# Nanobody mutations against a bacterial SEC-C domain-containing protein

The target is a bacterial SEC-C domain-containing protein: MAASDPCPCGRGERFGSCCGAMHAGAEAPTAERLMRARYSAFVVGDADFLLASWHPGTRPDASEFELEADTKWLRLLVEATELGGPFDQTGTVTFAAIGRTSEGRFEQREHSRFLRGGSTGWQYVDGDSMD

The starting nanobody, numbered sequentially along its chain: EVQLQASGGGLVQPGGSLRLSCAASGIRYRILSTSWYRQAPGKQREVVATIRSDGSTNYQDSVEGRFTISRDMAKNTVYLQMNSLKPEDTAVYFCNALTLGQGRTIYWGQGTQVTVSS

The two are predicted to dock like this:
């Protein structure tokens, strides 16, 4: 994915000045921005960013973790946030992501939990599937 | 912490049988499928059998009719019953789970050695 491509997270910015900047080392300013950067990491296959932005208490072992290769991600819709702002220590994001595999189109919905911290600014803890 | 534990390997004679077990713990996400893979020395890891959440299964051509994948939902365990074993079945066998959580992700277990020799 080129820096000049539209960012897959759907904020209307170019990848290099949006999620790509966070993949390159910029801190996420909010939980929502981290969630969007993680979605874009799934789109581009950046497993290192996913592991780095995962809370240490819930992070999988790198040798046991792999991204599924059959998925083409089509759209991200951020449906709600709770806290997760510049002065908060915790936050949640509810989203729907639409994808396609060799078996057809699917929708993933999750209520994701985040904590402020780490080199990425915010870290993903875990979430509940909504479907 | 997510863990898949593969066990049940060993040394058997050609024509023998083994049952491998893949016990899952710590997975809080929905499991879409569980697969058995094997890797012989100097070769790439290859899929052997898959069982999906709806119970459907797929097998590699070379093992179909000899191997059966099944699951025990109460024990959170998937089995690979391997019958009519051949020397070419010798490999390290691994299990994995495809989950639907933060994205679509695969978690791998440690391998168990199966050796078929006379």
């Amino acid at each position: 994915m080129a820096a000049s491509d539209p960012c897959p997270c759907g904020r209307g910015e170019r990848f290099g000045s949006c999620c790509g900047a966070m993949h390159a080392g910029a801190e996420a300013p909010t939980a929502e921005r981290l969630m969007r950067a993680r979605y874009s990491a799934f789109v581009v296959g950046d497993a290192d960013f996913l592991l780095a932005s995962w809370h240490p208490g819930t992070r999988p072992d790198a040798s046991e973790f792999e991204l599924e290769a059959d998925t083409k991600w089509l759209r991200l819709l951020v449906e709600a946030t709770e806290l997760g702002g510049p002065f908060d220590q915790t936050g949640t994001v509810t989203f729907a992501a639409i994808g396609r595999t060799s078996e057809g189109r699917f929708e993933q919905r999750e209520h994701s939990r985040f904590l402020r911290g780490g080199s990425t600014g915010w870290q993903y803890v875990d979430g509940d599937s909504m479907d | 912490e997510v863990q898949l534990q593969a066990s049940g390997g060993g040394l058997v004679q050609p024509g023998g049988s083994l049952r491998l077990s893949c016990a899952a713990s710590g997975i809080r996400y929905r499991i879409l499928s569980t697969s058995w893979y094997r890797q012989a020395p100097g070769k790439q890891r290859e899929v052997v059998a898959t069982i999906r959440s709806d119970g459907s299964t797929n097998y590699q051509d070379s093992v179909e009719g000899r191997f059966t994948i099944s699951r025990d939902m109460a024990k959170n365990t998937v089995y690979l019953q391997m019958n009519s074993l051949k020397p070419e079945d010798t490999a390290v066998y691994f299990c994995n789970a495809l989950t639907l959580g933060q994205g679509r992700t695969i978690y791998w277990g440690q391998g168990t050695q199966v050796t078929v020799s006379s």

All structures and effects on binding here are computed, so treat them as plausible guesses rather than measurements.

## Gly103 to Trp

Binder Gly103, in CDR3, only grazes the target's Phe42, Trp73 and Gln108. With Trp here, predicted binding is weaker. The mutant cannot be placed reliably on the target, perhaps because the loop lies too close to the surface to fit an indole ring.

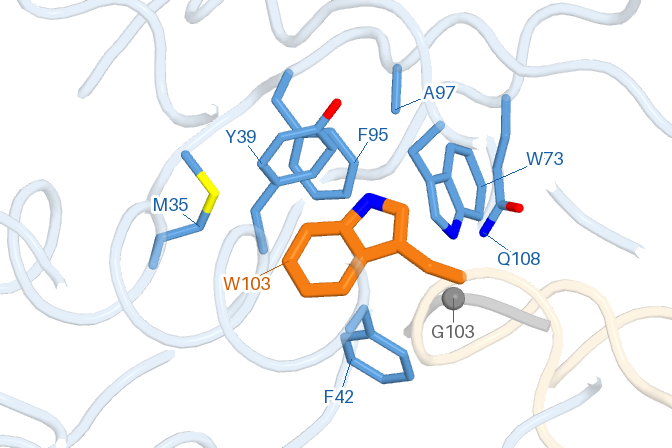
Gly103 to Trp, with the old residue gray, the new one orange and target residues, including Phe42, Trp73 and Gln108, blue. Dashes in these pictures mark polar contacts in a single prediction; a bond that most other predictions lack is treated as absent in the text.

## Ile106 to Asn

Further along CDR3, Ile106 pairs its backbone with that of target Glu66 and rests against Glu66 and Glu68. Computed binding goes down with Asn, and no dependable binding mode emerges. Ile favors an extended backbone and can cover the glutamates' methylene groups, while short, polar Asn probably does both less well.

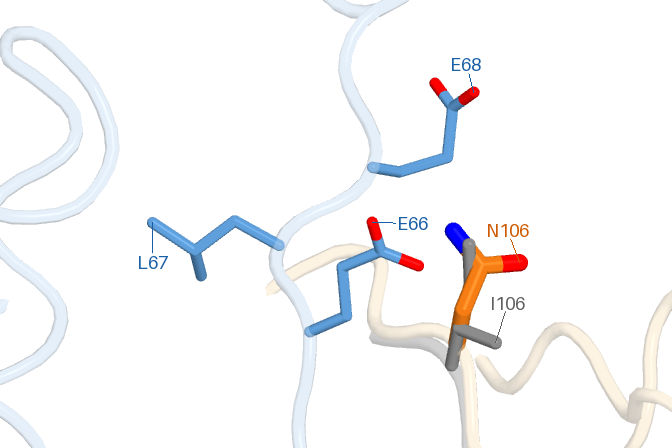
Ile106 to Asn beside target Glu66, Leu67 and Glu68.

## Gln102 to Tyr

Gln102 in CDR3 hydrogen bonds to target Arg38, lies against Phe42 and Tyr124, and bonds through its backbone to Glu110. The Tyr mutant is expected to be a weaker binder. Its position on the target is uncertain, but a rigid ring seems unlikely to reproduce the bonding of a slender, flexible amide.

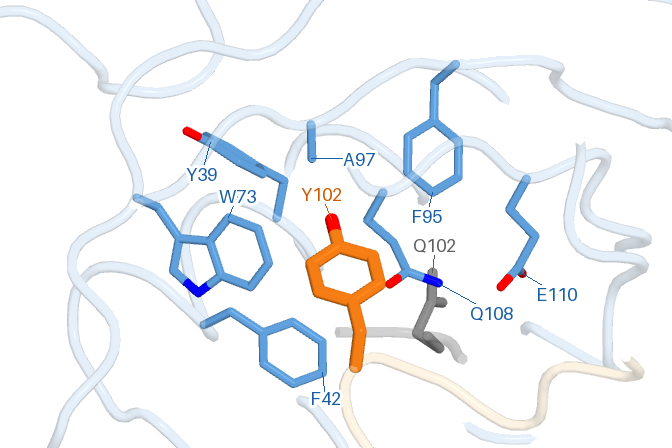
Gln102 to Tyr among target residues including Phe42, Phe95 and Glu110.

## Gly101 to Asn

Gly101, also in CDR3, offers a backbone hydrogen bond to target Gln108. With Asn, the modelled interface improves. In place of that bond, the new residue touches target Trp54 and hydrogen bonds to Tyr124. Binder Gln102 also gains a bond to target Ser112, and binder Arg104 reaches target Thr101. The amide likely gives the loop an extra anchor, and this becomes the best design so far.

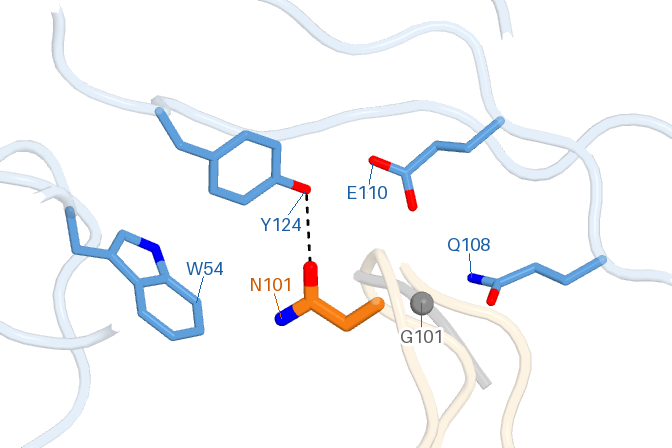
Gly101 to Asn with target Trp54, Gln108, Glu110 and Tyr124.

## Arg28 to Tyr and Leu100 to His

Arg28 in CDR1 forms salt bridges with target Asp126 and Asp128 but sits near the like-charged Arg113. Leu100 in CDR3 touches target Gln108. Mutating both leaves predicted binding about level with the best design so far, so neither is kept.

Tyr28 finds no lasting partner, His100 contacts target Gln108 and Ser129, and binder Arg104 loses its salt bridge to target Glu68 and its bond to Thr71. The added contact and relieved repulsion may offset the losses.

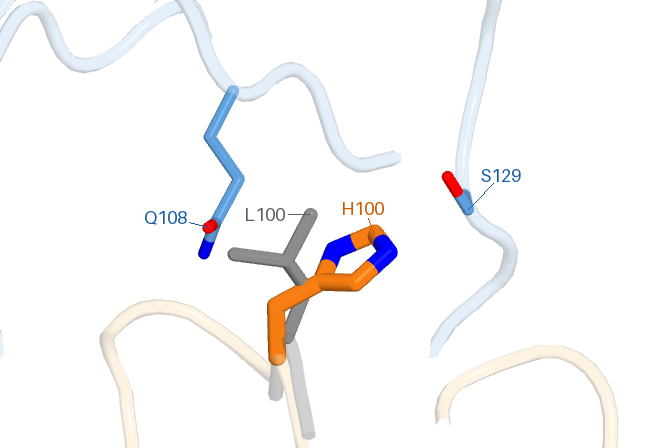
Leu100 to His near target Gln108 and Ser129.

## Ile106 to Arg

Binder Ile106 still lies across target Glu66 and Glu68. Putting Arg beside these acids gives a predicted loss. The backbone pairing survives and Arg106 forms a salt bridge with Glu68, but binder Arg104 loses its own bridge to that residue. The mutation seems to trade one charge pair for another while giving up nonpolar contact.

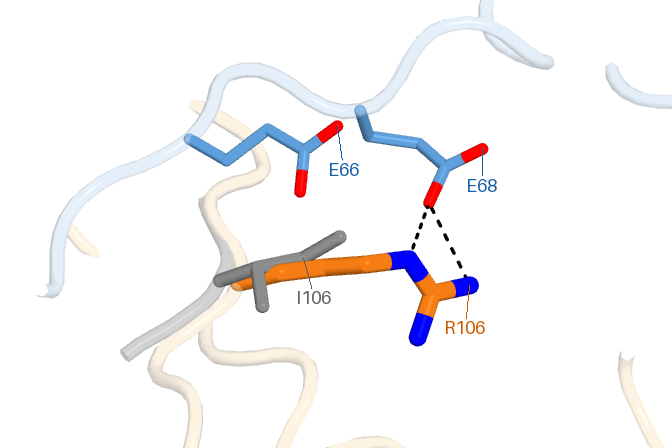
Ile106 to Arg alongside target Glu66 and Glu68.

## Tyr29 to Gln

In the best design so far, Tyr29 of CDR1 leans on target Asp126. Computed binding is essentially unchanged with Gln, and Tyr stays. Gln29 makes no persistent contact, suggesting that the ring contributes little. Binder Arg104 also loses its salt bridge to target Glu68 and its contacts with Thr71 and Thr101, at little apparent cost.

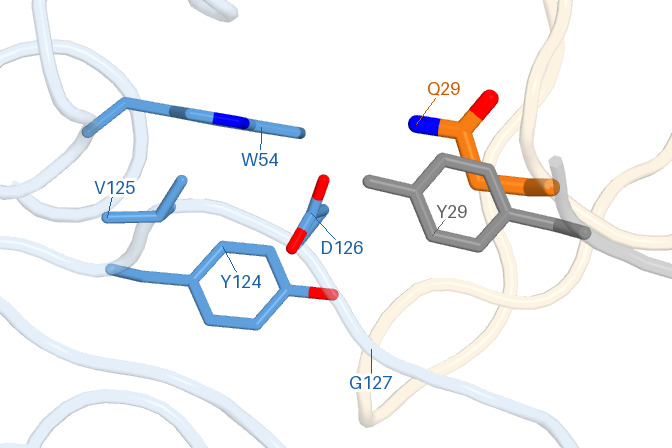
Tyr29 to Gln near target Trp54, Tyr124 and Asp126.

## Leu100 to Ala

Binder Leu100 rests on target Gln108. Trimmed to Ala, the design is expected to be a stronger binder, and Ala100 is carried forward with Asn101.

Ala still touches Gln108, which now also hydrogen bonds to binder Arg104 and the backbone of binder Gln102. The smaller residue may let CDR3 settle around Gln108. That apparently outweighs several losses: binder Arg30's salt bridge to target Asp131, Asn101's bond to target Tyr124, and Arg104's packing against target Glu68.

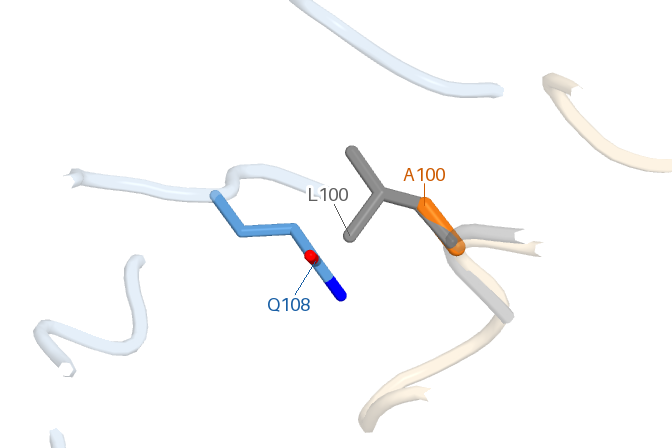
Leu100 to Ala next to target Gln108.

## Asn101 to Asp and Gly103 to Glu

Binder Asn101 now only skims a target patch that includes Trp54, Glu110 and Tyr124, while the backbone of binder Gly103 bonds to target Gln108. With both made acidic, predicted binding is far weaker. No trustworthy complex results. Burying carboxylates near target Glu110 is probably costly, and Glu may crowd the glycine's site, but the two effects cannot be separated.

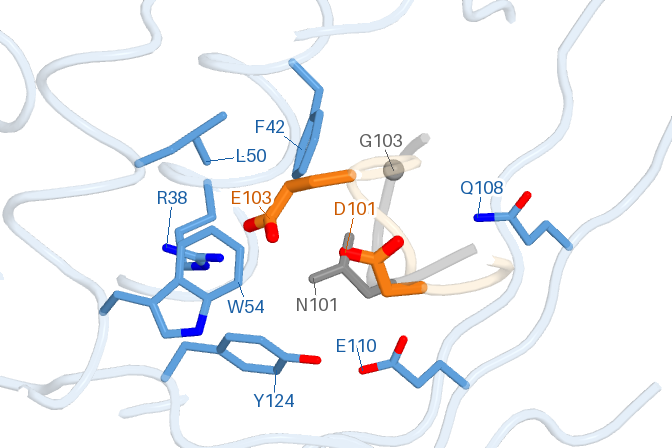
Asn101 to Asp and Gly103 to Glu, overlaid on the earlier design's pose, with target residues including Arg38, Trp54 and Glu110.

## Ile106 to Phe

Here an aromatic ring replaces binder Ile106 over target Glu66 and Glu68. Predicted binding holds steady, so the best design so far keeps Ile. Phe preserves the backbone pairing and both contacts, and binder Arg104 again lies against Glu68. Taken with Asn and Arg, this suggests that the position prefers a hydrophobic side chain despite its acidic neighbors.

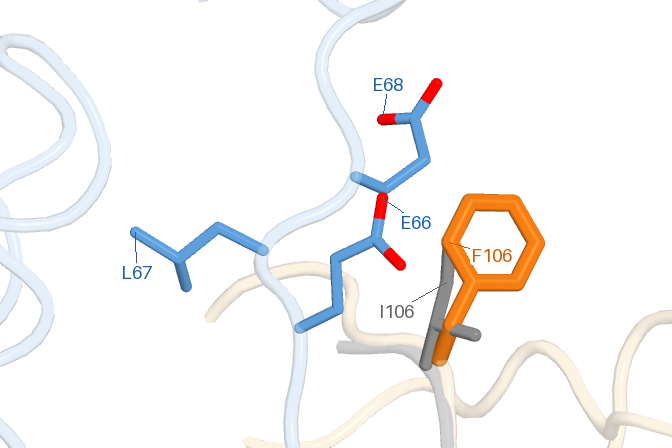
Ile106 to Phe beside target Glu66, Leu67 and Glu68.

## Thr105 to His

Thr105 in CDR3 sits against target Phe42 and Phe65. With His, the modelled interface deteriorates. The ring leaves Phe42 and touches Trp54, Phe65 and Leu67, while binder Arg30 and Asn101 recover their bonds to target Asp131 and Tyr124, respectively. These contacts do not readily explain the decline.

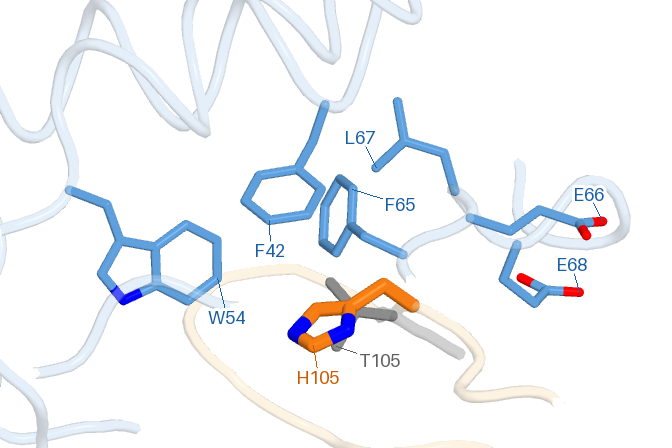
Thr105 to His among target residues including Phe42, Trp54, Phe65 and Leu67.

## Arg104 to Val

Arg104 in CDR3 pairs backbones with target Glu68, lies along the target's Trp73 and Phe106, and hydrogen bonds to Gln108. Computed binding drops sharply with Val, leaving no convincing placement. A short, branched side chain presumably cannot span those aromatic rings, and it has no polar tip to offer Gln108.

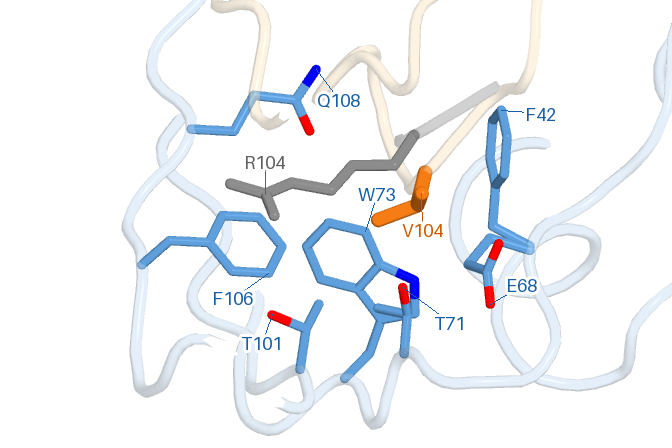
Arg104 to Val with target residues including Glu68, Trp73, Phe106 and Gln108.

## Arg52 to Lys and Gln102 to Lys

Arg52 in CDR2 forms a salt bridge with target Glu103. Binder Gln102 now hydrogen bonds to target Arg38 and Ser112 and touches Phe95 and Tyr124. Changing both to Lys brings a large predicted loss, with no reliable structure to inspect. Lys102 is the likelier culprit, since it would put a positive charge near Arg38, but neither mutation is tested alone.

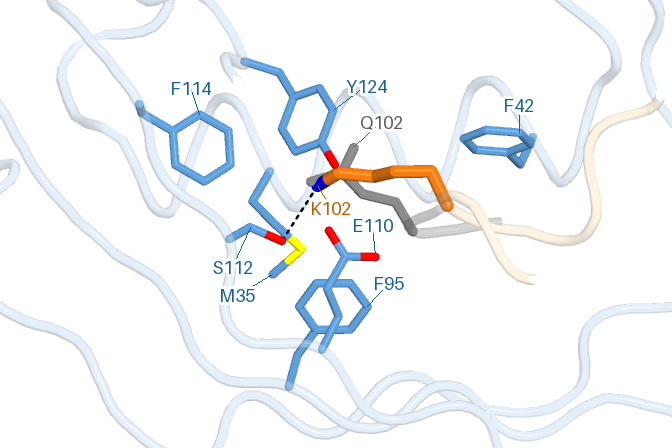
Gln102 to Lys amid target residues including Phe95, Glu110, Ser112 and Tyr124.

## Leu98 to Val and Arg104 to Glu

Leu98 in CDR3 contacts target Glu68, while binder Arg104 engages the target's Glu68, Trp73, Phe106 and Gln108. This mutant is expected to be a much weaker binder, and its docking is unresolved. Glu104 would shorten the side chain and bring negative charge near Glu68. That fits the apparent need for Arg's reach, although Val98 may contribute too.

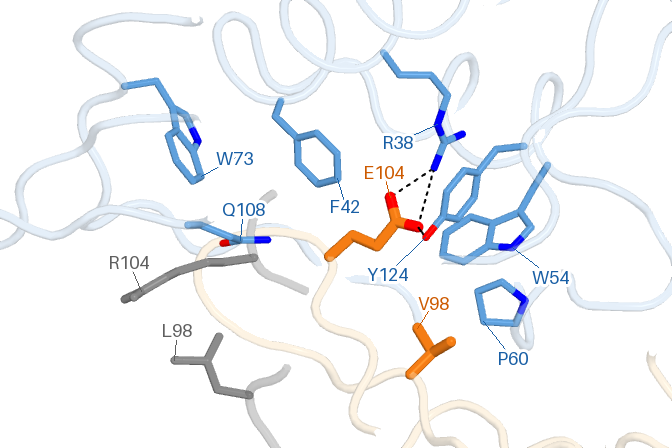
Leu98 to Val and Arg104 to Glu, with target residues including Phe42, Trp73 and Gln108.

## Leu32 to Arg

Leu32 in CDR1 makes only glancing contact with target Gln108. Predicted binding weakens with Arg. Binder Arg32 and Arg30 both form salt bridges to target Asp131, but binder Arg104 loses its hydrogen bond to Gln108. Charge pairs with the end of the target chain may be worth less than that central bond.

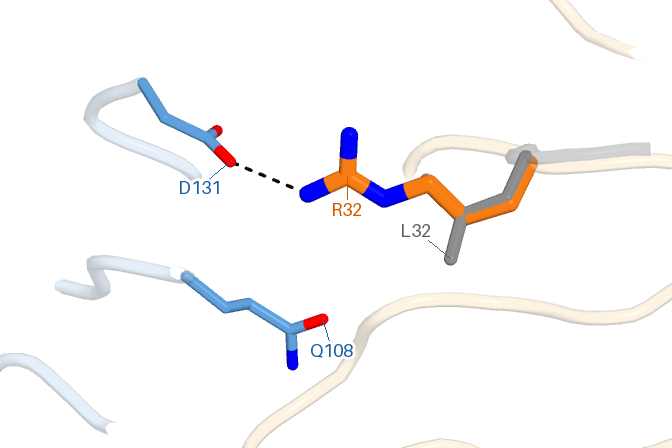
Leu32 to Arg with target Gln108 and Asp131.

## Thr105 to His and Ile106 to Phe

Binder Thr105 touches target Phe42 and Phe65, and its neighbor Ile106 covers target Glu66 and Glu68. When both are mutated, computed binding goes up, although His alone gives a predicted loss and Phe alone is neutral. Both are kept.

His105 again meets target Trp54, Phe65 and Leu67, and binder Phe106 retains Ile's contacts. Binder Arg30 and Asn101 regain their bonds, as with His alone, and Arg104 rests against target Glu68, as with Phe alone. The neighbors may seat the strand better together, though the contacts do not show how.

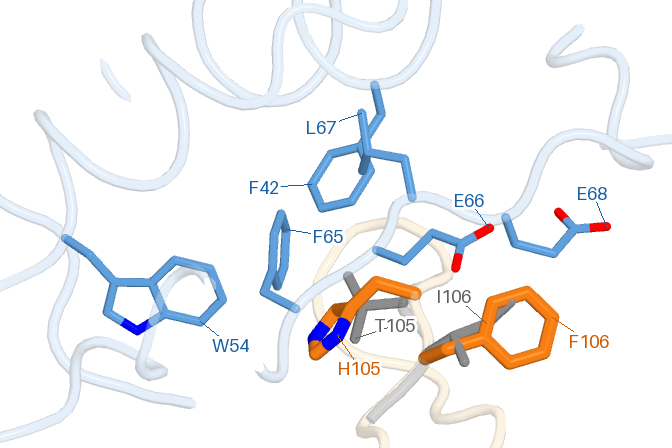
Thr105 to His and Ile106 to Phe, with target residues including Trp54, Phe65, Glu66, Leu67 and Glu68.

## The final design and what the target wants

The best design overall combines Leu100 to Ala, Gly101 to Asn, Thr105 to His and Ile106 to Phe: EVQLQASGGGLVQPGGSLRLSCAASGIRYRILSTSWYRQAPGKQREVVATIRSDGSTNYQDSVEGRFTISRDMAKNTVYLQMNSLKPEDTAVYFCNALTANQGRHFYWGQGTQVTVSS

Its interface is modelled with confidence, and its predicted binding is far stronger than that of the starting nanobody.

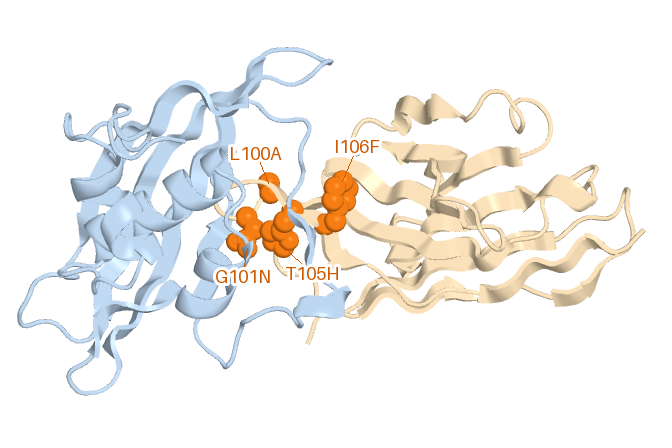
The whole final complex, with the target pale blue, the binder pale orange and the mutated side chains as orange spheres.

The predictions favor an interface carried by CDR3, with binder residues 104 and 106 and framework Trp108 pairing backbones with target Glu68, Glu66 and Glu64. On the binder, they prefer a small residue at 100, neutral amides at 101 and 102, glycine at 103, a long Arg at 104 and a hydrophobic side chain at 106. His at 105 helps only alongside Phe at 106, while CDR1 positions 28 and 29 appear more tolerant.

They argue against bulk at 103, replacing Gln102 or Arg104, polar residues at 106 and, judging from double mutants, acids at 101, 103 or 104. Be wary of adding Arg merely because a target acid is nearby: at both 32 and 106, the salt bridge forms and predicted binding still falls.